The target is the ribonuclease E inhibitor RraB from Motilimonas, possibly just one domain of it.

Target sequence: MNMESIPKDADGMSLINLREHGSNLSKPMEIDFFVAVPNPEIGALLKPLIEPLGFECSLEQDEETSDWTLYCFILVIPAYATIIDIQKRLNDISNPYGAKSDGWGTFGNASLAGELFKADS

Starting nanobody, numbered sequentially along the chain: EVQLVESGGGLVQAGESLRLSCAASGSVSGIVKMGWYRQPPGKQREGVAAISIDGRTYYAESVKGRFAISKANAKNTVYLQMNSLRPEDTAVYYCKVFKRKDDYWGQGTQVTVSS

Structure prediction before any mutation:
Amino acid sequence: MNMESIPKDADGMSLINLREHGSNLSKPMEIDFFVAVPNPEIGALLKPLIEPLGFECSLEQDEETSDWTLYCFILVIPAYATIIDIQKRLNDISNPYGAKSDGWGTFGNASLAGELFKADS
Amino acid sequence: EVQLVESGGGLVQAGESLRLSCAASGSVSGIVKMGWYRQPPGKQREGVAAISIDGRTYYAESVKGRFAISKANAKNTVYLQMNSLRPEDTAVYYCKVFKRKDDYWGQGTQVTVSS
């Protein structure tokens, strides 16, 4: 719908900032959603629960904090409602296991000149 | 905060190669993707290549097969090998780092490809 109605909360401001720095919010963008997990075993358990929703997930440990995060990548048109709904869905799946949705971010997409493409290998 | 140091730009002839590097320092844990955008003269900034935390690589169609992105995790450094350069590759190249909820940009390095 009209993108001028993006709410100016934290998620909305992130979308506005992406547009200001060359991203096209009307085109698909690979979004990285984060799930904070208490240990790698929970991350491994959550991965097969989340991936059927259309994500590719990677479990990684932060070398400085030792925290574990399940990084969940999905290609979507980044409408505000979509971003909010995905975070809620991830939180609902994760909370029974002591994990939680912990934000999102993206590298962006190419603006009018093109989009980044996944490598073949 | 994350500081980015870009290097490797310059003036080259068409068909030659350059290698750009971008070293990230400061609070570097949690970097999700690193990569490159470029801004050709008089045009909008456009994505060139990226590499994710799990090693997946991404390329704009115009550079696929000619450019290769890689990273050295121990150095928090990303490299862009640019082969078979063309005059249309002339641009300011910007390193971009996406770290959980935050974007960081380098200052840019000029790449000029003469015919």
């Amino acid at each position: 719908m009209n993108m001028e109605s993006i709410p100016k909360d934290a998620d909305g401001m992130s979308l506005i900032n992406l547009r200001e720095h060359g991203s096209n919010l009307s085109k698909p963008m690979e979004i990285d959603f984060f799930v904070a997990v208490p240990n790698p075993e929970i991350g491994a358990l959550l991965k097969p629960l989340i991936e059927p929703l259309g994500f590719e997930c990677s479990l990684e440990q932060d070398e400085e904090t030792s925290d574990w995060t399940l990084y969940c990548f999905i290609l979507v048109i980044p409408a505000y409602a979509t971003i909010i709904d995905i975070q809620k869905r991830l939180n609902d799946i994760s909370n029974p296991y002591g994990a939680k949705s912990d934000g999102w971010g993206t590298f962006g997409n190419a603006s009018l000149a093109g989009e980044l493409f996944k490598a073949d290998s | 905060e994350v500081q980015l140091v870009e290097s490797g730009g310059g003036l080259v002839q068409a068909g030659e190669s350059l290698r750009l590097s971008c070293a990230a320092s400061g609070s570097v844990s949690g970097i999700v993707k690193m990569g490159w955008y470029r801004q050709p003269p008089g045009k909008q900034r456009e994505g060139v290549a990226a590499i994710s935390i799990d090693g997946r690589t991404y390329y704009a169609e115009s550079v696929k097969g000619r450019f290769a992105i890689s990273k050295a995790n121990a150095k928090n450094t990303v490299y862009l090998q640019m082969n078979s350069l063309r005059p249309e590759d002339t641009a300011v190249y910007y390193c971009k780092v996406f770290k959980r909820k935050d974007d960081y940009w380098g200052q840019g390095t000029q790449v000029t490809v003469s015919s």

All structures and effects described here come from computation and scoring of the modelled interface, not from experiment.

Q: Binder G35, Y59 and K101 only graze the target, at F107, at F117 and around W104 respectively. How does a variant with G35L, Y59W and K101H compare with the starting design?

A: It scores far below the start, which remains the running best. No reliable pose emerges. Extra bulk at 35 or 59 may be hard to accommodate, but the changes cannot be separated.

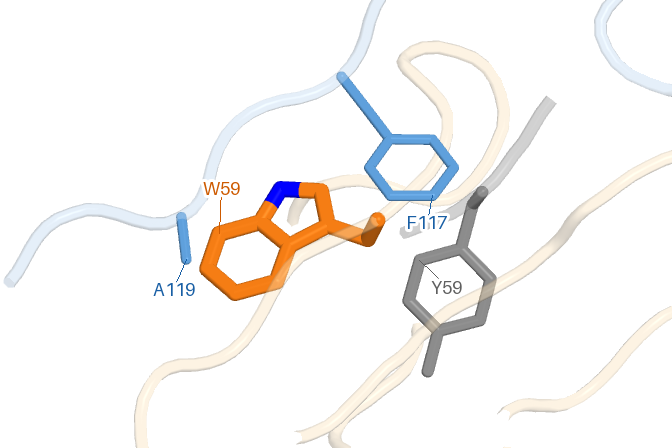
Y59W beside target F117 and A119, with the old side chain gray, the new one orange and target residues blue. Only one of the repeated predictions is pictured each time, with dashes for its possible hydrogen bonds; only those that persist from model to model count as bonds in the text.

Q: In CDR3, binder K96 lies against target F107 and hydrogen bonds to its backbone. R100 rests on target F34 and forms a salt bridge with D102, while K101 makes little contact. What follows from K96W, R100S and K101Y?

A: The variant is a much poorer predicted binder and cannot be placed with confidence. Stripping positive charges from a loop facing an acidic target is a plausible cause.

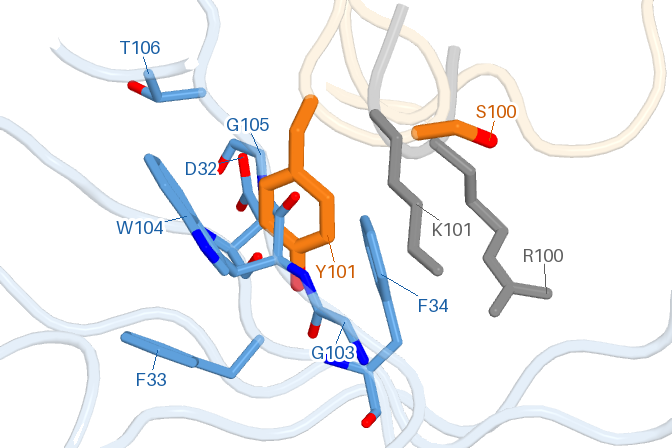
K101Y and R100S, overlaid on the earlier pose, near target F34 and W104.

Q: Binder K33, in CDR1, forms salt bridges with target E30 and D32 and leans on F107. M34 and K101 hardly reach the target. What about K33R, M34W and K101S?

A: This variant falls far below the running best, with no dependable pose. Arginine keeps the charge but may fit the site badly, or tryptophan may disturb the nanobody's core.

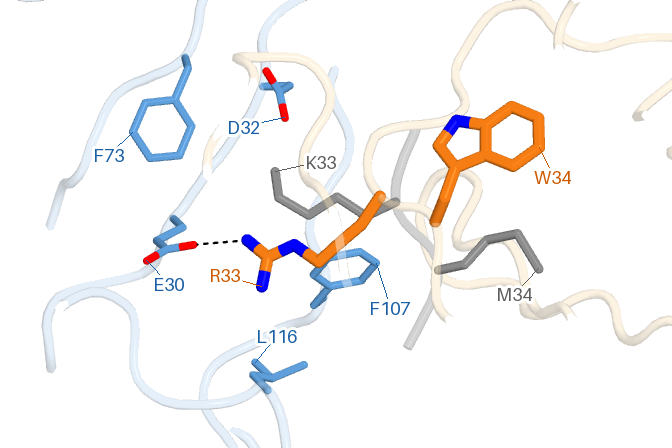
K33R and M34W near target E30, D32 and F107.

Q: Binder Y58, in CDR2, hydrogen bonds to target E30 and contacts L116. F98 covers target D32, F34, G105 and T106, and K101 skims the nearby surface. How do Y58A, F98L and K101S fare?

A: They score above the running best and are carried forward. A58 meets target F117, as binder K33 and A50 now do. L98 sits against target T106 and F107, and S101 hydrogen bonds to the W104 backbone. Smaller side chains may let the surfaces settle together, though no single change can take the credit.

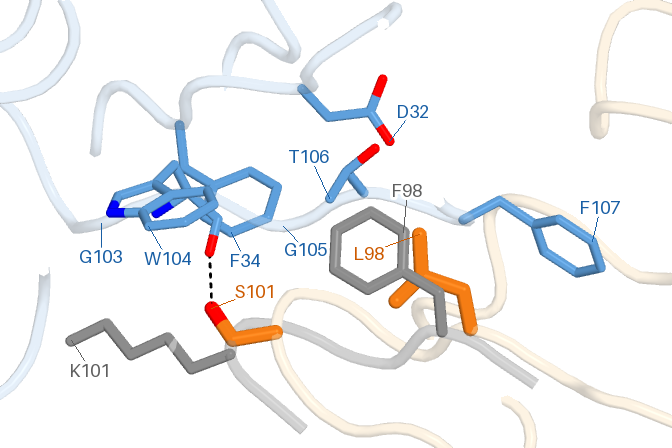
F98L and K101S beside target W104, T106 and F107.

Q: Binder S29 hydrogen bonds to target D62 and the E63 backbone, S52 brushes F117, and L98 contacts T106 and F107. What is the effect of S29N, S52N and L98F?

A: The result is a far poorer predicted binder whose pose is uncertain. Phenylalanine at 98 was compatible with the starting pose, so suspicion leans toward the asparagines, without proof.

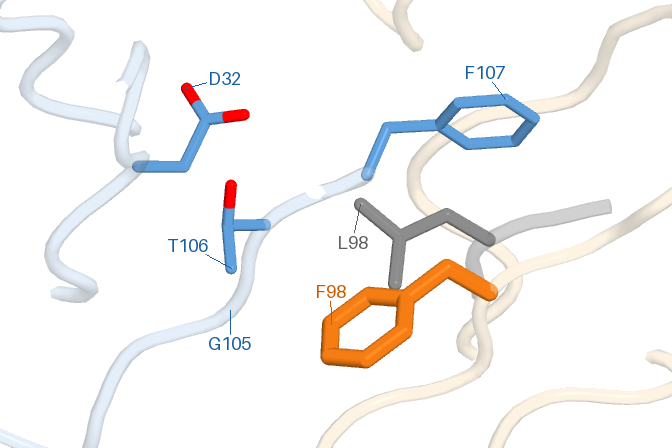
L98F near target D32, G105, T106 and F107.

Q: Binder D103, in CDR3, has only a glancing contact with target T106. What does D103L do?

A: It gives a better predicted binder and becomes the running best. L103 packs against target F107, while binder Y37 loses its contacts there and with A110. Shedding a negative charge near an acidic target may matter more than the new packing.

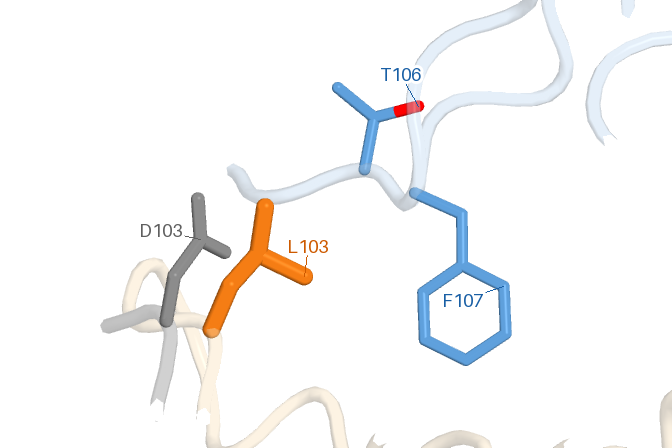
D103L beside target T106 and F107.

Q: Binder K96 still lies along target F107 and hydrogen bonds to its backbone. How does K96I compare?

A: It scores below the running best. Isoleucine keeps the packing, but its side chain cannot donate a hydrogen bond. Lysine's charged tip therefore probably contributes something that hydrophobic contact alone cannot.

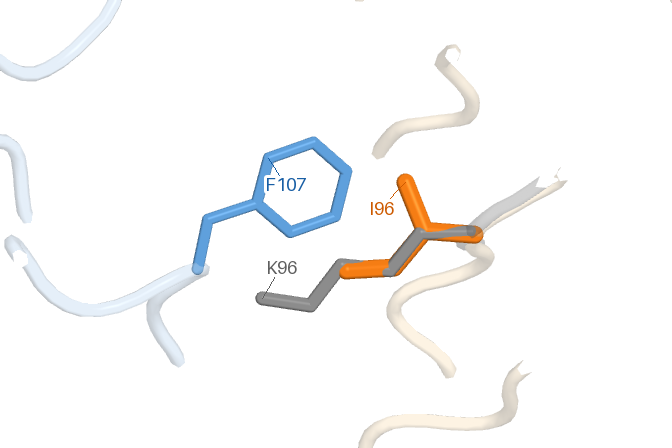
K96I beside target F107.

Q: Binder S52, in CDR2, now touches target F73. What happens with S52F?

A: The variant scores about level with the running best and is not kept. F52 contacts target E30, and binder R56 loses its salt bridge to that residue. Binder I53 trades target F73 for Y71. Gains and losses appear to cancel.

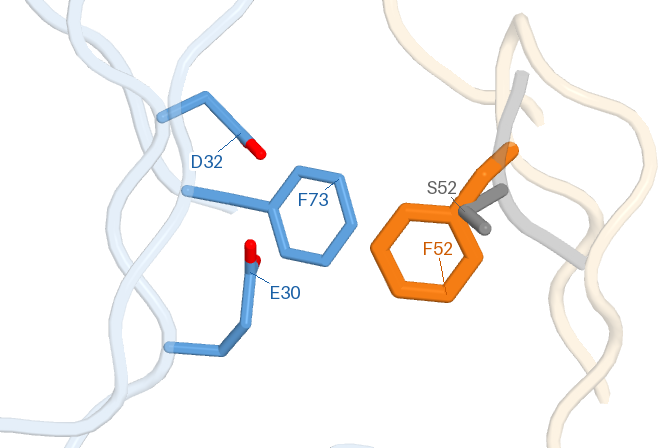
S52F near target E30, D32 and F73.

Q: Binder S29 hydrogen bonds to target D62, D54 sits near the like-charged target E56, and K96 holds the F107 backbone. What comes of S29I, D54P and K96N?

A: The variant lands far below the running best, and its placement is unreliable. It removes the serine hydroxyl and the lysine charge, and proline constrains CDR2. Any of these could be responsible.

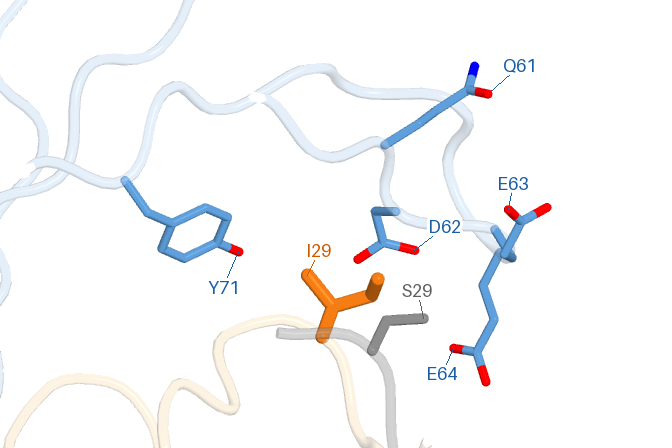
S29I, overlaid on the earlier pose, near target D62, E63 and E64.

Q: Binder L103 rests on target F107. Does L103V make a difference?

A: The score is essentially unchanged, and leucine stays. Valine loses the F107 contact and only skims target T106. This suggests that the earlier gain owed more to removing aspartate than to leucine's packing.

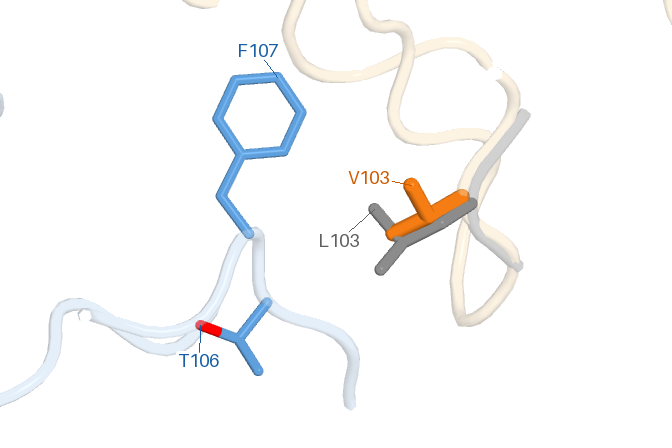
L103V beside target T106 and F107.

Q: Binder V97 grazes target F107, and L98 contacts T106 and F107. R100 lies on target F34 and binds D102 through a salt bridge and a backbone hydrogen bond. How do V97I, L98T and R100Y perform?

A: They make a much poorer predicted binder, without a trustworthy pose. Tyrosine cannot replace the salt bridge and threonine offers less hydrophobic surface, so either may contribute.

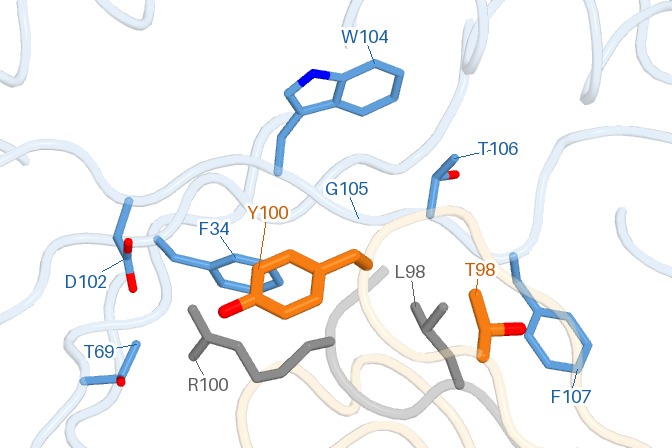
R100Y and L98T near target F34, D102, T106 and F107.

Q: Binder S29 hydrogen bonds to target D62, D54 lies near E56, and S101 hydrogen bonds to the W104 backbone. Where do S29A, D54E and S101R leave the design?

A: It scores far below the running best, and the pose shifts. A29 still touches target D62 and R101 only brushes the surface, with neither keeping its hydrogen bond. E54 contacts target E56 and approaches the like-charged D32, while binder R56 loses its salt bridge to E30. Lost polar bonds and repulsion probably combine.

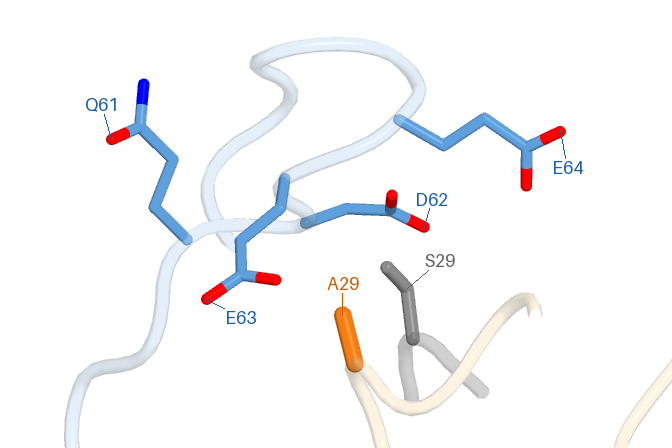
S29A near target Q61, D62, E63 and E64.

Q: Binder K33 pairs with target E30 and contacts F107 and F117. Binder R56 pairs with target E30 and E56, and A58 touches L116 and F117. What results from K33F, R56E and A58F?

A: This is a far poorer predicted binder, with no convincing pose. Removing one positive charge and reversing another opposite an acidic patch is the likeliest explanation, though bulk at 58 may add to it.

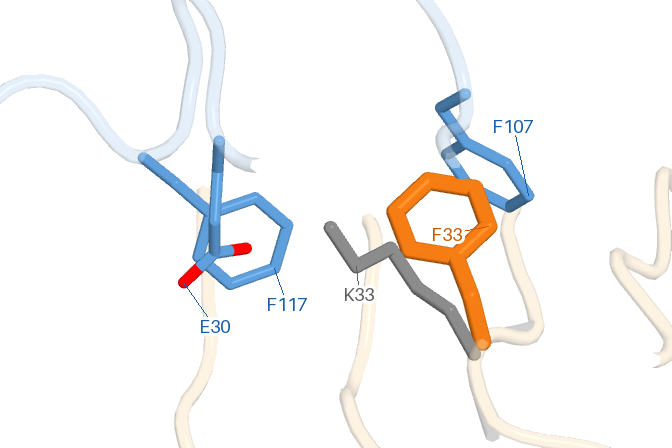
K33F, overlaid on the earlier pose, near target E30, F107 and F117.

Q: Binder G30 hardly touches target Y71, R56 forms salt bridges with target E30 and E56, and L103 contacts F107. How do G30L, R56M and L103I compare?

A: Together they score below the running best. L30 reaches target D62 and Y71, and I103 stays on F107, but M56 contacts target S121 and has no salt bridges. The added packing may not repay the lost charge pairing.

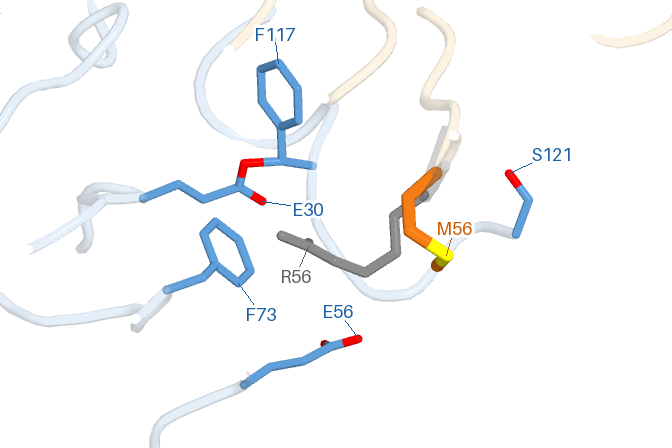
R56M near target E30, E56, F73 and S121.

Q: Binder V32, in CDR1, lies against target D32 and Y71. What does V32S bring?

A: The variant is a better predicted binder and takes over as the running best. S32 keeps the Y71 contact and hydrogen bonds to target D32, although binder R56 loses its salt bridge to target E56. A hydroxyl probably suits the neighboring carboxylate better than valine's methyl groups do.

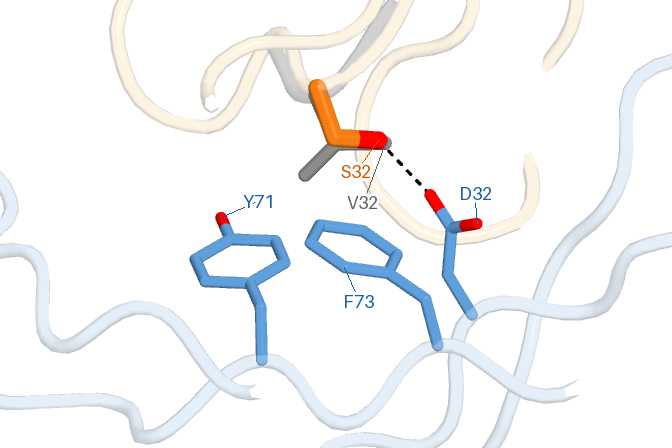
V32S beside target D32, Y71 and F73.

Q: Binder Y59 grazes target E115, L98 spans G105, T106 and F107, and L103 contacts F107. What is the outcome of Y59I, L98I and L103F?

A: The variant scores below the running best. I98 keeps the same partners, while I59 and F103 barely reach target L112 and N17 respectively. Binder S27 loses a hydrogen bond to target E64, amid other small gains and losses. The contacts give no clear cause.

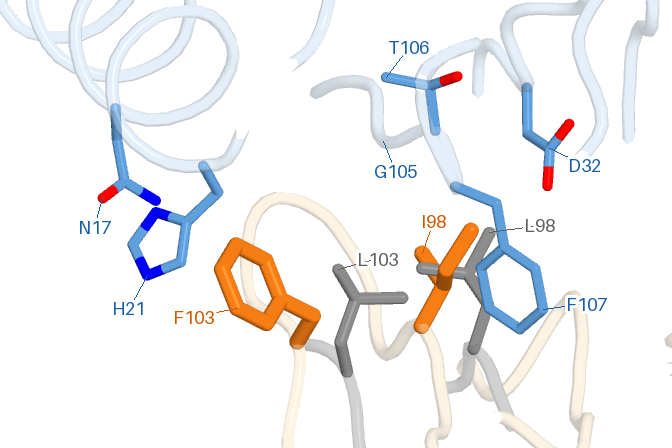
L98I and L103F near target N17, G105, T106 and F107.

Q: Binder S29 hydrogen bonds to target D62, D54 touches F73 near E56, and L98 covers G105 through F107. What do S29L, D54K and L98M do?

A: They yield a much poorer predicted binder that cannot be confidently positioned. Lysine might be expected to suit target E56, so the lost serine hydrogen bond is a suspect, but it is not tested alone.

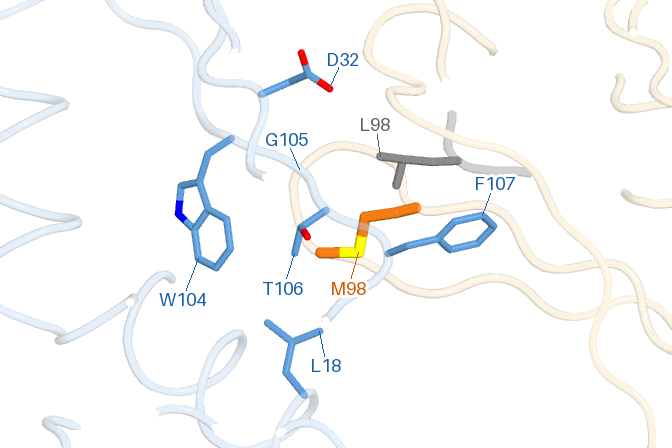
L98M near target W104, G105, T106 and F107.

Q: Binder K33 forms salt bridges with target E30 and D32 and lies against F107 and F117. How does K33Y fare?

A: It scores far below the running best, and no reliable pose remains. This change alone is enough to show that the model depends on position 33. Since arginine and phenylalanine also appear in variants that lose the pose, both lysine's charge and its slim shape may matter.

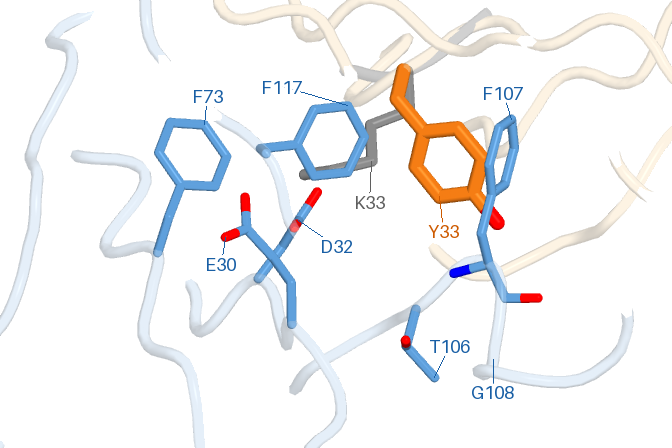
K33Y, overlaid on the earlier pose, near target E30, D32, F107 and F117.

The best design overall carries V32S, Y58A, F98L, K101S and D103L. It scores far above the start, and its interface is predicted with confidence.

Final sequence: EVQLVESGGGLVQAGESLRLSCAASGSVSGISKMGWYRQPPGKQREGVAAISIDGRTAYAESVKGRFAISKANAKNTVYLQMNSLRPEDTAVYYCKVLKRSDLYWGQGTQVTVSS

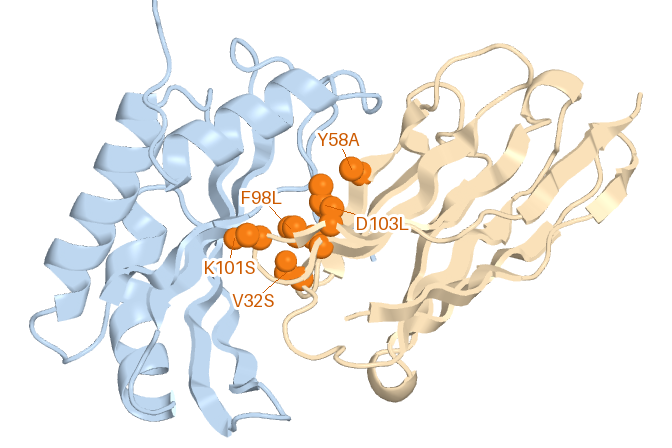
The final complex, with the target pale blue, the binder pale orange and the side chains that differ from the start as orange spheres.

The predictions favor a binder that answers the target's acidic residues with well-placed positive charges while packing around F107 and F117. Single changes give the firmest evidence: lysine at binder 33 for target E30 and D32, lysine at 96 for the F107 backbone, serine at 32 for target D32, and leucine or valine in place of aspartate at 103.

Combined changes give weaker support for the rest. They favor arginine at binder 56 for target E30, arginine at 100 for F34 and D102, and serine at 29 for D62. They also favor the set of alanine at binder 58 against target F117, leucine at 98 over G105 through F107, and serine at 101 for the W104 backbone.

The predictions argue against aromatic rings at binder 33, trading the interface lysines and arginines for neutral or acidic residues, and giving up the serine hydrogen bonds. Extra bulk is no dependable route to higher predicted affinity, since even the tolerated phenylalanine at binder 52 brings no gain.